The target is the RNA-binding protein KhpA from Actinomycetota, or possibly one domain of it, and the binder is a nanobody (VHH).

Target sequence: MAEAPAGEADGGQGLVAATLTYIAKALVEHPDDVEVSTSPGDGATTVFRLQVNNEDMGRVIGRHGRTARAIRQVTRAAAAKAGVSVYIEIVG

Starting nanobody: QVQLVETGGGLVQAGGSLRLSCATSGFNLSTQLSGWYRQAPGKERELVASIFNDGDIEYADSVKGRFTISRDNAKNTISLEMNSLKPDDTAVYYCNIRPLLRDEPPNWGQGTQVTVSS

Folding the sequences together gives this model.
């Protein structure tokens, strides 16, 4: 059991997950259904999956996909600040 | 696995009509930017029509009033009804899907030839 993986990468992933979670909960009508999970991606990249209630997909995508693009852009900015390479996907 | 297959191209006289169809698999069309592009010999590929996740539609100025794009999410098809065809509409027409939920490159079909004779 890893008790204290207190590296910058672990703390950095926490900041990215917290940022993504905060943004998503602010946008949706079902904030209790918002979940963020991580998995290893290619190379040093971490995959962040944002799951929302299916009824909230339109709010998260937005007109012409602009909200989804903005969510990914803001989250990448948090990732850059934290030194984490990320790939973000949104699921319903 | 994902696929895009265009059909409905062919030879038609000016003033005629064609309906292009794009059979898609492996996509949820309600979360995609879908469209038709075309490329004439010696020209760059250009947008013809788009249908967005929310159902909004855009057309190139050159085809407005003559072409109609539609999407059938249940059948996973994207269609382009082309009326009042002109020789300048001669091109290879490509179906295109851009995922909105993932940061991935657009997906292209193989294309279908449309030739409009005068």

The site on the target spans helical residues (M57, I61, R66, A68, R69, R72, R76), a loop (R63, H64, G65) and a strand from V86 to I90. Numbering is sequential along each chain, with no antibody scheme applied. Structures are computed, and every binding outcome reflects a prediction of the interface, not a measurement.

Each variant is compared with the parent sequence, the best design up to that point. The first parent is the starting nanobody, which the prediction cannot place reliably on the target.

## Variant 1: R102N

After R102N in CDR3, the binder is predicted to gain affinity over the parent sequence. A defined complex emerges, with the binder's N102 resting against E89 on the target's strand. A smaller, neutral side chain may be easier to accommodate at this arginine-rich site. The mutation is carried forward.

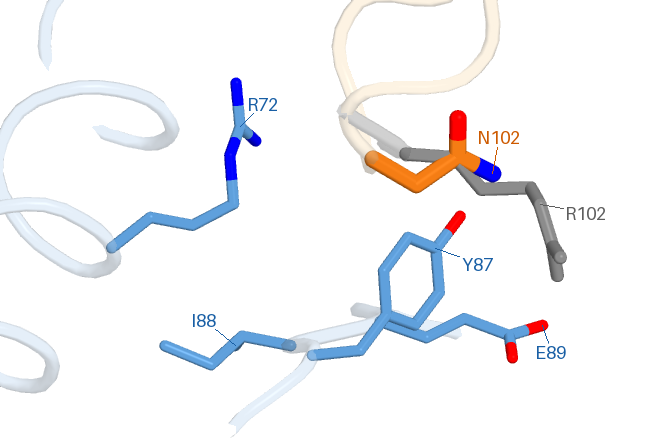
R102N near target R72, Y87, I88 and E89, with the old side chain in gray, the new one in orange and target residues in blue. Only one of the repeated predictions is pictured each time, with dashes for its possible hydrogen bonds; some don't hold up in repeat predictions, and the text doesn't count them.

## Variant 2: E58V

The E58V variant, mutated in CDR2, probably binds worse, according to the prediction. The binder's E58 only grazes target H64, yet with valine the complex becomes uncertain. So faint a contact does not explain the loss. E58 stays.

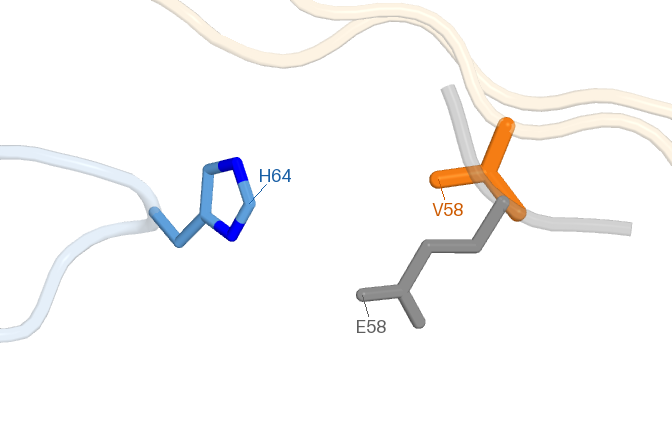
E58V beside target H64.

## Variant 3: F52Y

Given F52Y in CDR2, the variant is expected to bind about as well as the parent sequence. Either ring lies against target H64, so the added hydroxyl seems to offer little.

Hydrogen bonds shift in CDR3. The backbone bond to target R72 passes from binder L100 to L101, the side chain of N102 replaces the L101 backbone as partner to target I90's backbone, and binder E104 loses its bond to target Y87. With no net benefit, F52 is kept.

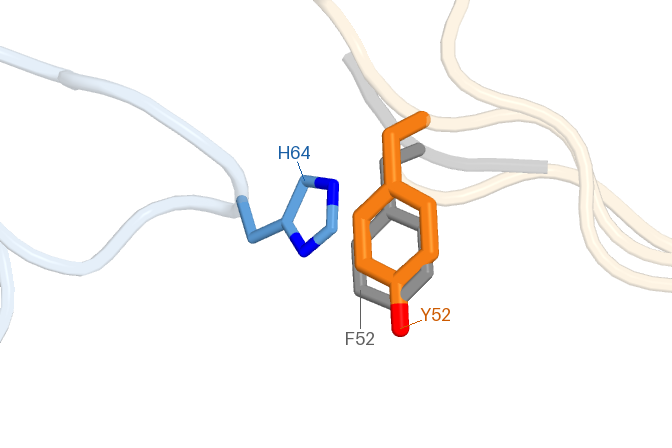
F52Y beside target H64.

## Variant 4: D103E

In the presence of D103E in CDR3, predicted binding appears diminished. The binder's D103 forms salt bridges with target R72 and R76, while the glutamate variant has no reliable placement. The charge is unchanged, which suggests that the extra methylene puts the carboxylate in a less useful position. D103 stays.

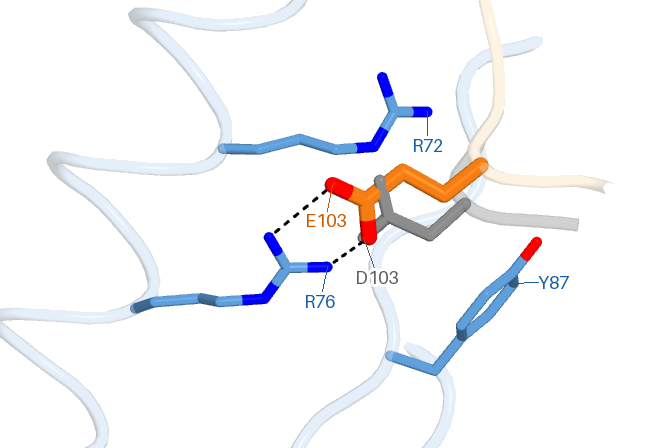
D103E with target R72, R76 and Y87.

## Variant 5: D56H

After D56H in CDR2, the binder is expected to lose affinity relative to the parent sequence. Its D56 makes a salt bridge with target R63 and both packs against and hydrogen-bonds to target H64. With histidine, the binding mode is unresolved. A bulkier, mostly neutral ring is probably a poor substitute for a compact acid at this loop, and the mutation is dropped.

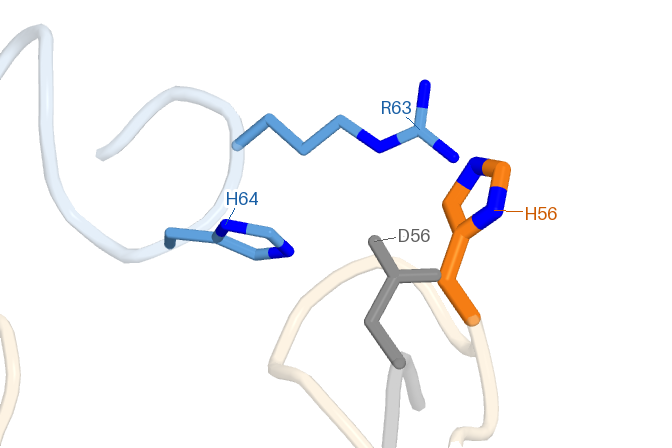
D56H with target R63 and H64.

## Variant 6: P106D

The P106D variant, mutated in CDR3, is predicted to bind better. Neither proline nor aspartate keeps a lasting contact with the target. Elsewhere, binder N53 gains a hydrogen bond to the backbone of target H64, and binder E104 packs against target Y87. The effect is presumably indirect, perhaps through a freer CDR3 backbone or added negative charge facing a basic site. The parent sequence now carries R102N and P106D.

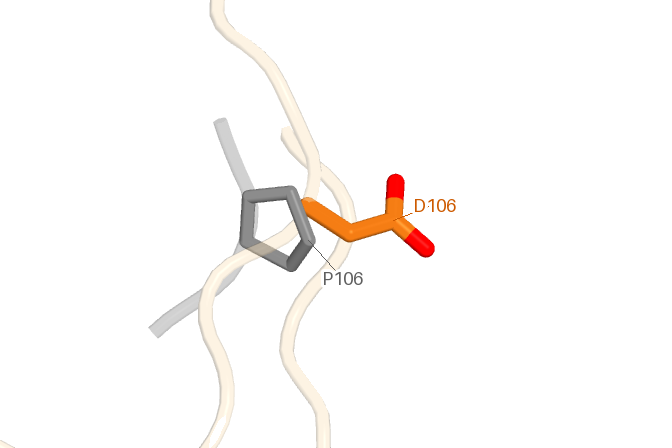
P106D, with no target residue near enough to be drawn.

## Variant 7: N102R

Given N102R, which restores the original CDR3 residue, the variant is expected to fall short of the parent sequence. The binder's N102 lies against target Y87 and E89. Arginine keeps only the E89 contact, and binder E104 also stops packing on Y87. Although arginine's charge complements E89, the smaller amide seems to let CDR3 sit better along the strand. N102 is retained.

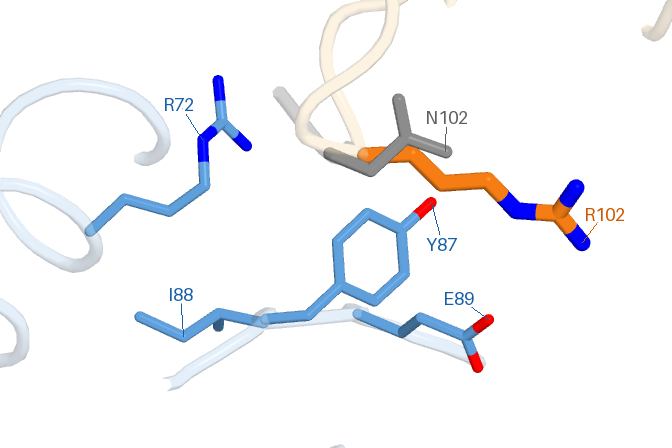
N102R with target R72, Y87, I88 and E89.

## Variant 8: L101G

In the presence of L101G in CDR3, modelled binding is greatly diminished. The binder's L101 nestles against target M57, I61 and I90, and its backbone hydrogen-bonds to that of I90. The glycine variant yields no dependable complex. Removing the side chain likely leaves this hydrophobic patch unfilled and loosens the loop. L101 stays.

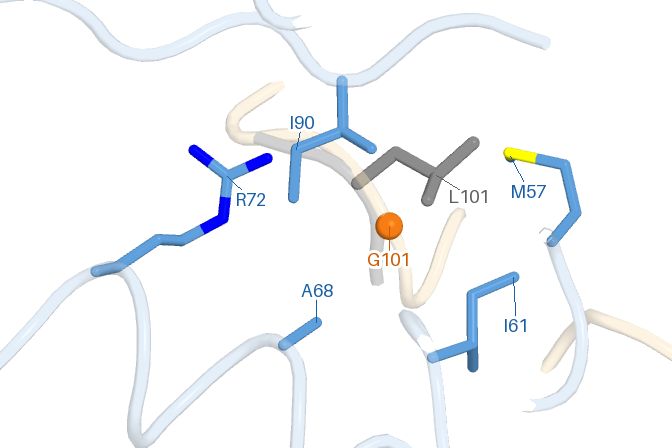
L101G among target M57, I61, A68, R72 and I90.

## Variant 9: L101F

After L101F, the binder is predicted to suffer a large loss in affinity. Phenylalanine is hydrophobic too, but the leucine's fit against target M57, I61 and I90 gives way to an uncertain complex. Together with the glycine result, this suggests that the patch selects for size and shape, with a branched aliphatic chain fitting better than a broad, rigid ring. Leucine is kept.

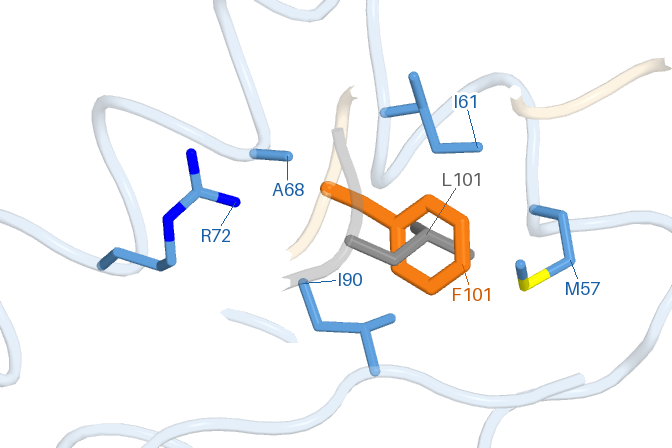
L101F among target M57, I61, A68, R72 and I90.

## Variant 10: D54A

The D54A variant, mutated in CDR2, binds far better in the prediction. The binder's D54 only brushes target R63 and H64, and alanine makes no persistent contact, but the surrounding interface rearranges. Binder F52 moves from target H64 to target I61, which binder T31 and N53 leave. H64 now packs against L33 of CDR1 and hydrogen-bonds with S50 of CDR2.

Removing an acid with no firm partner may allow CDR2 to settle differently, with its phenylalanine on a hydrophobic surface. D54A joins R102N and P106D in the parent sequence.

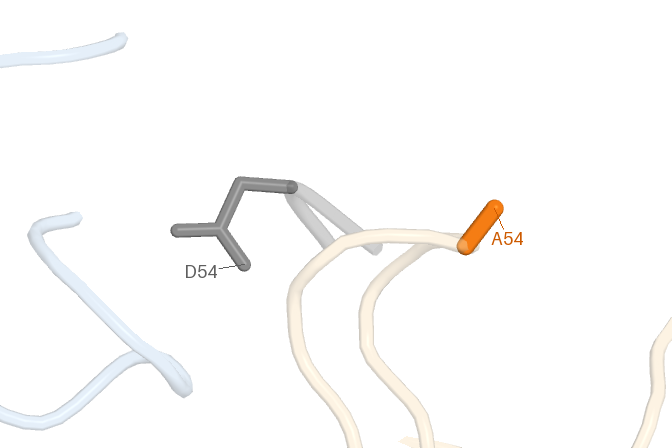
D54A, with the old binder laid onto the new pose and no target residue close enough to draw.

## Variant 11: E58V

Given E58V on this newer background, the variant is expected to fall far short of the parent sequence. The binder's E58 now packs against target H64 and forms a salt bridge with target R66. Short, uncharged valine does neither.

The rearrangement seen with D54A also reverses: binder F52 returns to H64, T31 and N53 return to target I61, and L33 and S50 lose H64. The glutamate thus seems to help hold the newer arrangement, and it is kept.

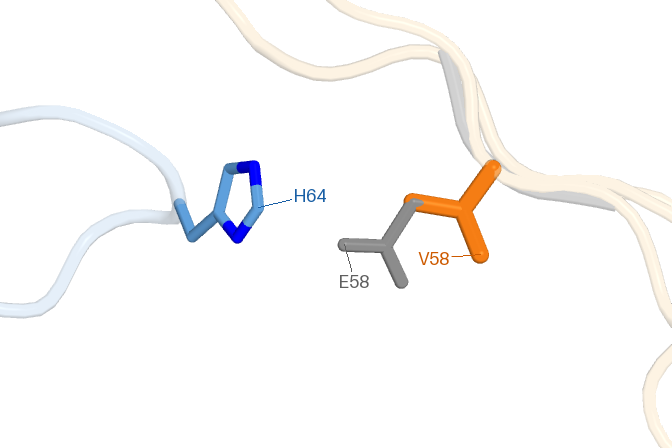
E58V near target H64, with the old binder laid onto the new pose.

## Variant 12: L100A

In the presence of L100A in CDR3, predicted binding drops sharply. The binder's backbone keeps its hydrogen bond to target R72, but the packing of L100 against target G65 disappears. Glycine leaves the target's backbone exposed, and leucine can probably cover it where a methyl group cannot reach. L100 stays.

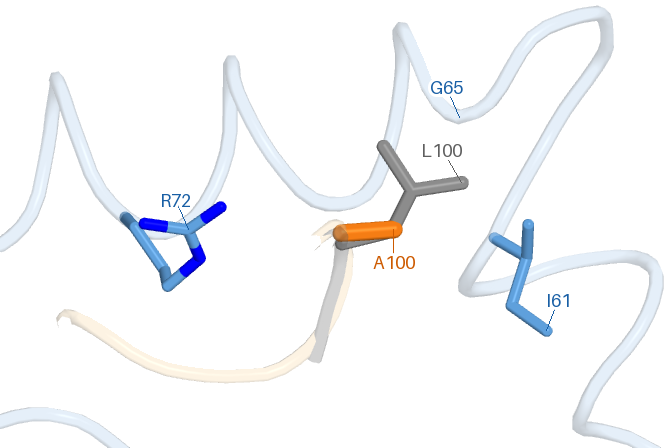
L100A with target I61, G65 and R72.

## Variant 13: S50N

After S50N in CDR2, the binder is expected to lose much affinity relative to the parent sequence. Its S50 hydrogen-bonds to target H64, whereas asparagine finds no stable target partner. Binder L33 loses H64, D56 stops packing on target R63, and F52 slips from target I61 back to H64. Binder T31 regains I61 and N53 bonds to the backbone of target G62, without making up the loss. The amide may be too large to take the hydroxyl's place, and serine is retained.

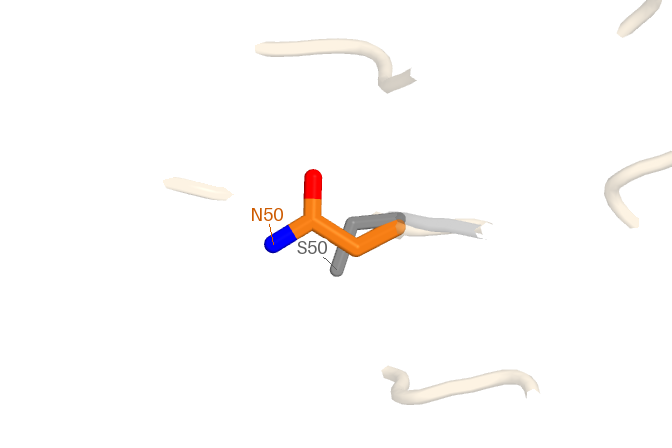
S50N, with the old binder laid onto the new pose and no target residue within drawing range.

## Variant 14: E58M

The E58M variant is predicted to bind far worse. Methionine has roughly the reach of the binder's E58 and might pack against target H64, but it cannot form the salt bridge to target R66, and no convincing complex results. With both valine and methionine losing, the negative charge looks important. E58 stays.

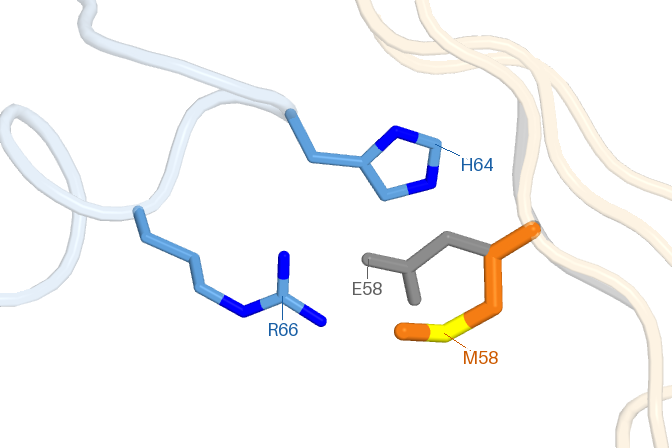
E58M near target H64 and R66, with the variant laid onto the earlier design's pose.

## Variant 15: P99W

Given P99W in CDR3, the variant is expected to bind much more weakly than the parent sequence. The binder's P99 makes only marginal contact with target R72, too little to explain why the tryptophan variant cannot be placed reliably. Proline may shape the loop that presents L100 and L101, or the indole may be too bulky. P99 is kept.

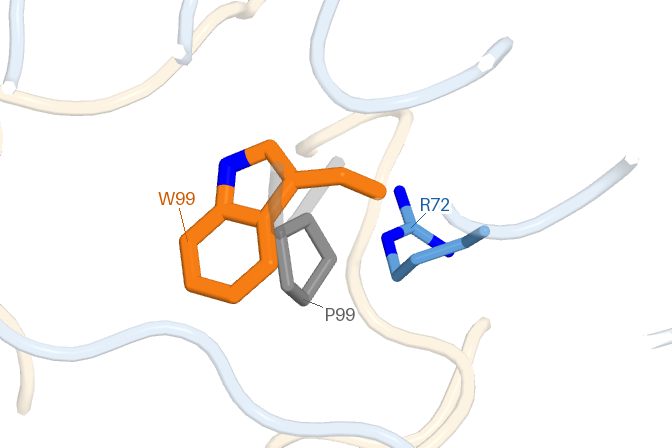
P99W near target R72, with the variant laid onto the earlier design's pose.

## Variant 16: S50G

In the presence of S50G, computed binding appears much diminished. Glycine lacks the hydroxyl with which the binder's S50 bonds to target H64, and the complex becomes ill defined. Since asparagine also loses, the position seems to need a group that is both small and polar. S50 stays.

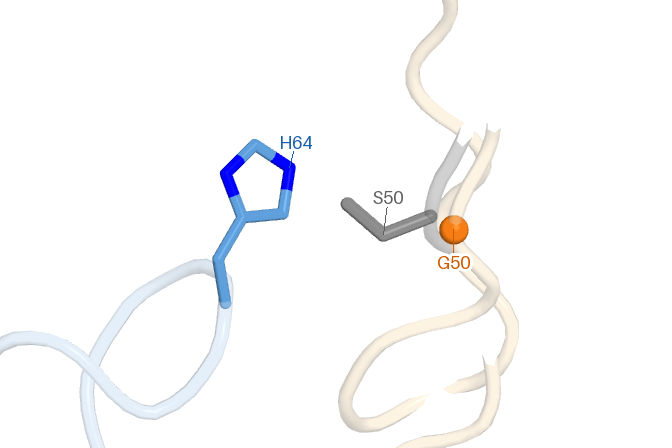
S50G beside target H64.

## Variant 17: D56A

After D56A, the binder is predicted to show a large loss in affinity. In the parent sequence, its D56 packs against target R63 and H64 and is hydrogen-bonded to H64 through both backbone and side-chain atoms. Alanine gives no settled binding mode. As with histidine, losing the carboxylate probably weakens the hold on the target's loop. D56 is retained.

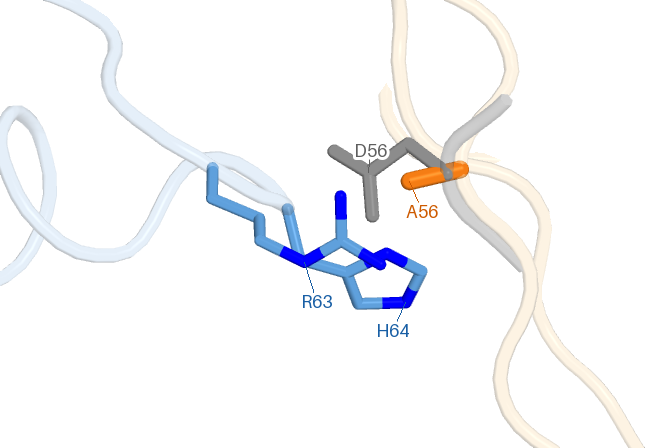
D56A near target R63 and H64, with the variant laid onto the earlier design's pose.

## Variant 18: D103N

The D103N variant probably binds far worse, going by the prediction. The binder's D103 forms salt bridges with target R72 and R76, packs against Y87 and I88, and hydrogen-bonds to the I88 backbone. Asparagine has nearly the same shape but no charge, and leaves the complex uncertain. Since glutamate loses too, both charge and length appear to matter. D103 stays.

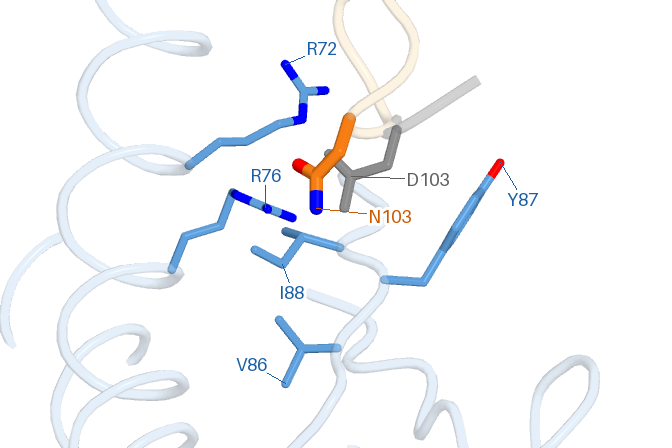
D103N with target R72, R76, V86, Y87 and I88.

## The resulting design

The best design overall is variant 10, carrying D54A, R102N and P106D. It is predicted to bind far better than the starting nanobody, and its interface is modelled with confidence.

Final sequence: QVQLVETGGGLVQAGGSLRLSCATSGFNLSTQLSGWYRQAPGKERELVASIFNAGDIEYADSVKGRFTISRDNAKNTISLEMNSLKPDDTAVYYCNIRPLLNDEPDNWGQGTQVTVSS

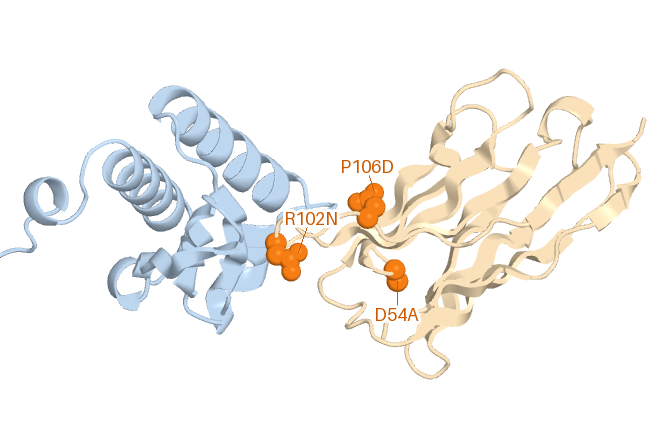
The whole final complex, with the target in pale blue, the binder in pale orange and the side chains that differ from the start as orange spheres.

## What the target wants from a binder

The predictions favor a CDR3 that lies along the target's strand, hydrogen-bonding backbone to backbone with I88 and I90. They call for leucine at binder position 101 against target M57, I61 and I90, leucine at 100 over target G65, and aspartate at 103 for target R72 and R76. Asparagine is preferred to arginine at 102, beside target Y87 and E89, and proline to tryptophan at 99.

At the target's loop, they favor surrounding H64 with the binder's L33, a small hydroxyl at 50, aspartate at 56 and glutamate at 58, which also pairs with target R66. The binder's F52 then rests on target I61. Alanine at binder position 54 and aspartate at 106 help without lasting target contacts of their own.

The changes to avoid are neutralizing the binder's acids at 56, 58 or 103, lengthening D103, shrinking either leucine, and enlarging or removing the side chain at 50 or 101. Although the site is basic, the modelled gain from D54A suggests that where an acid sits matters more than net charge.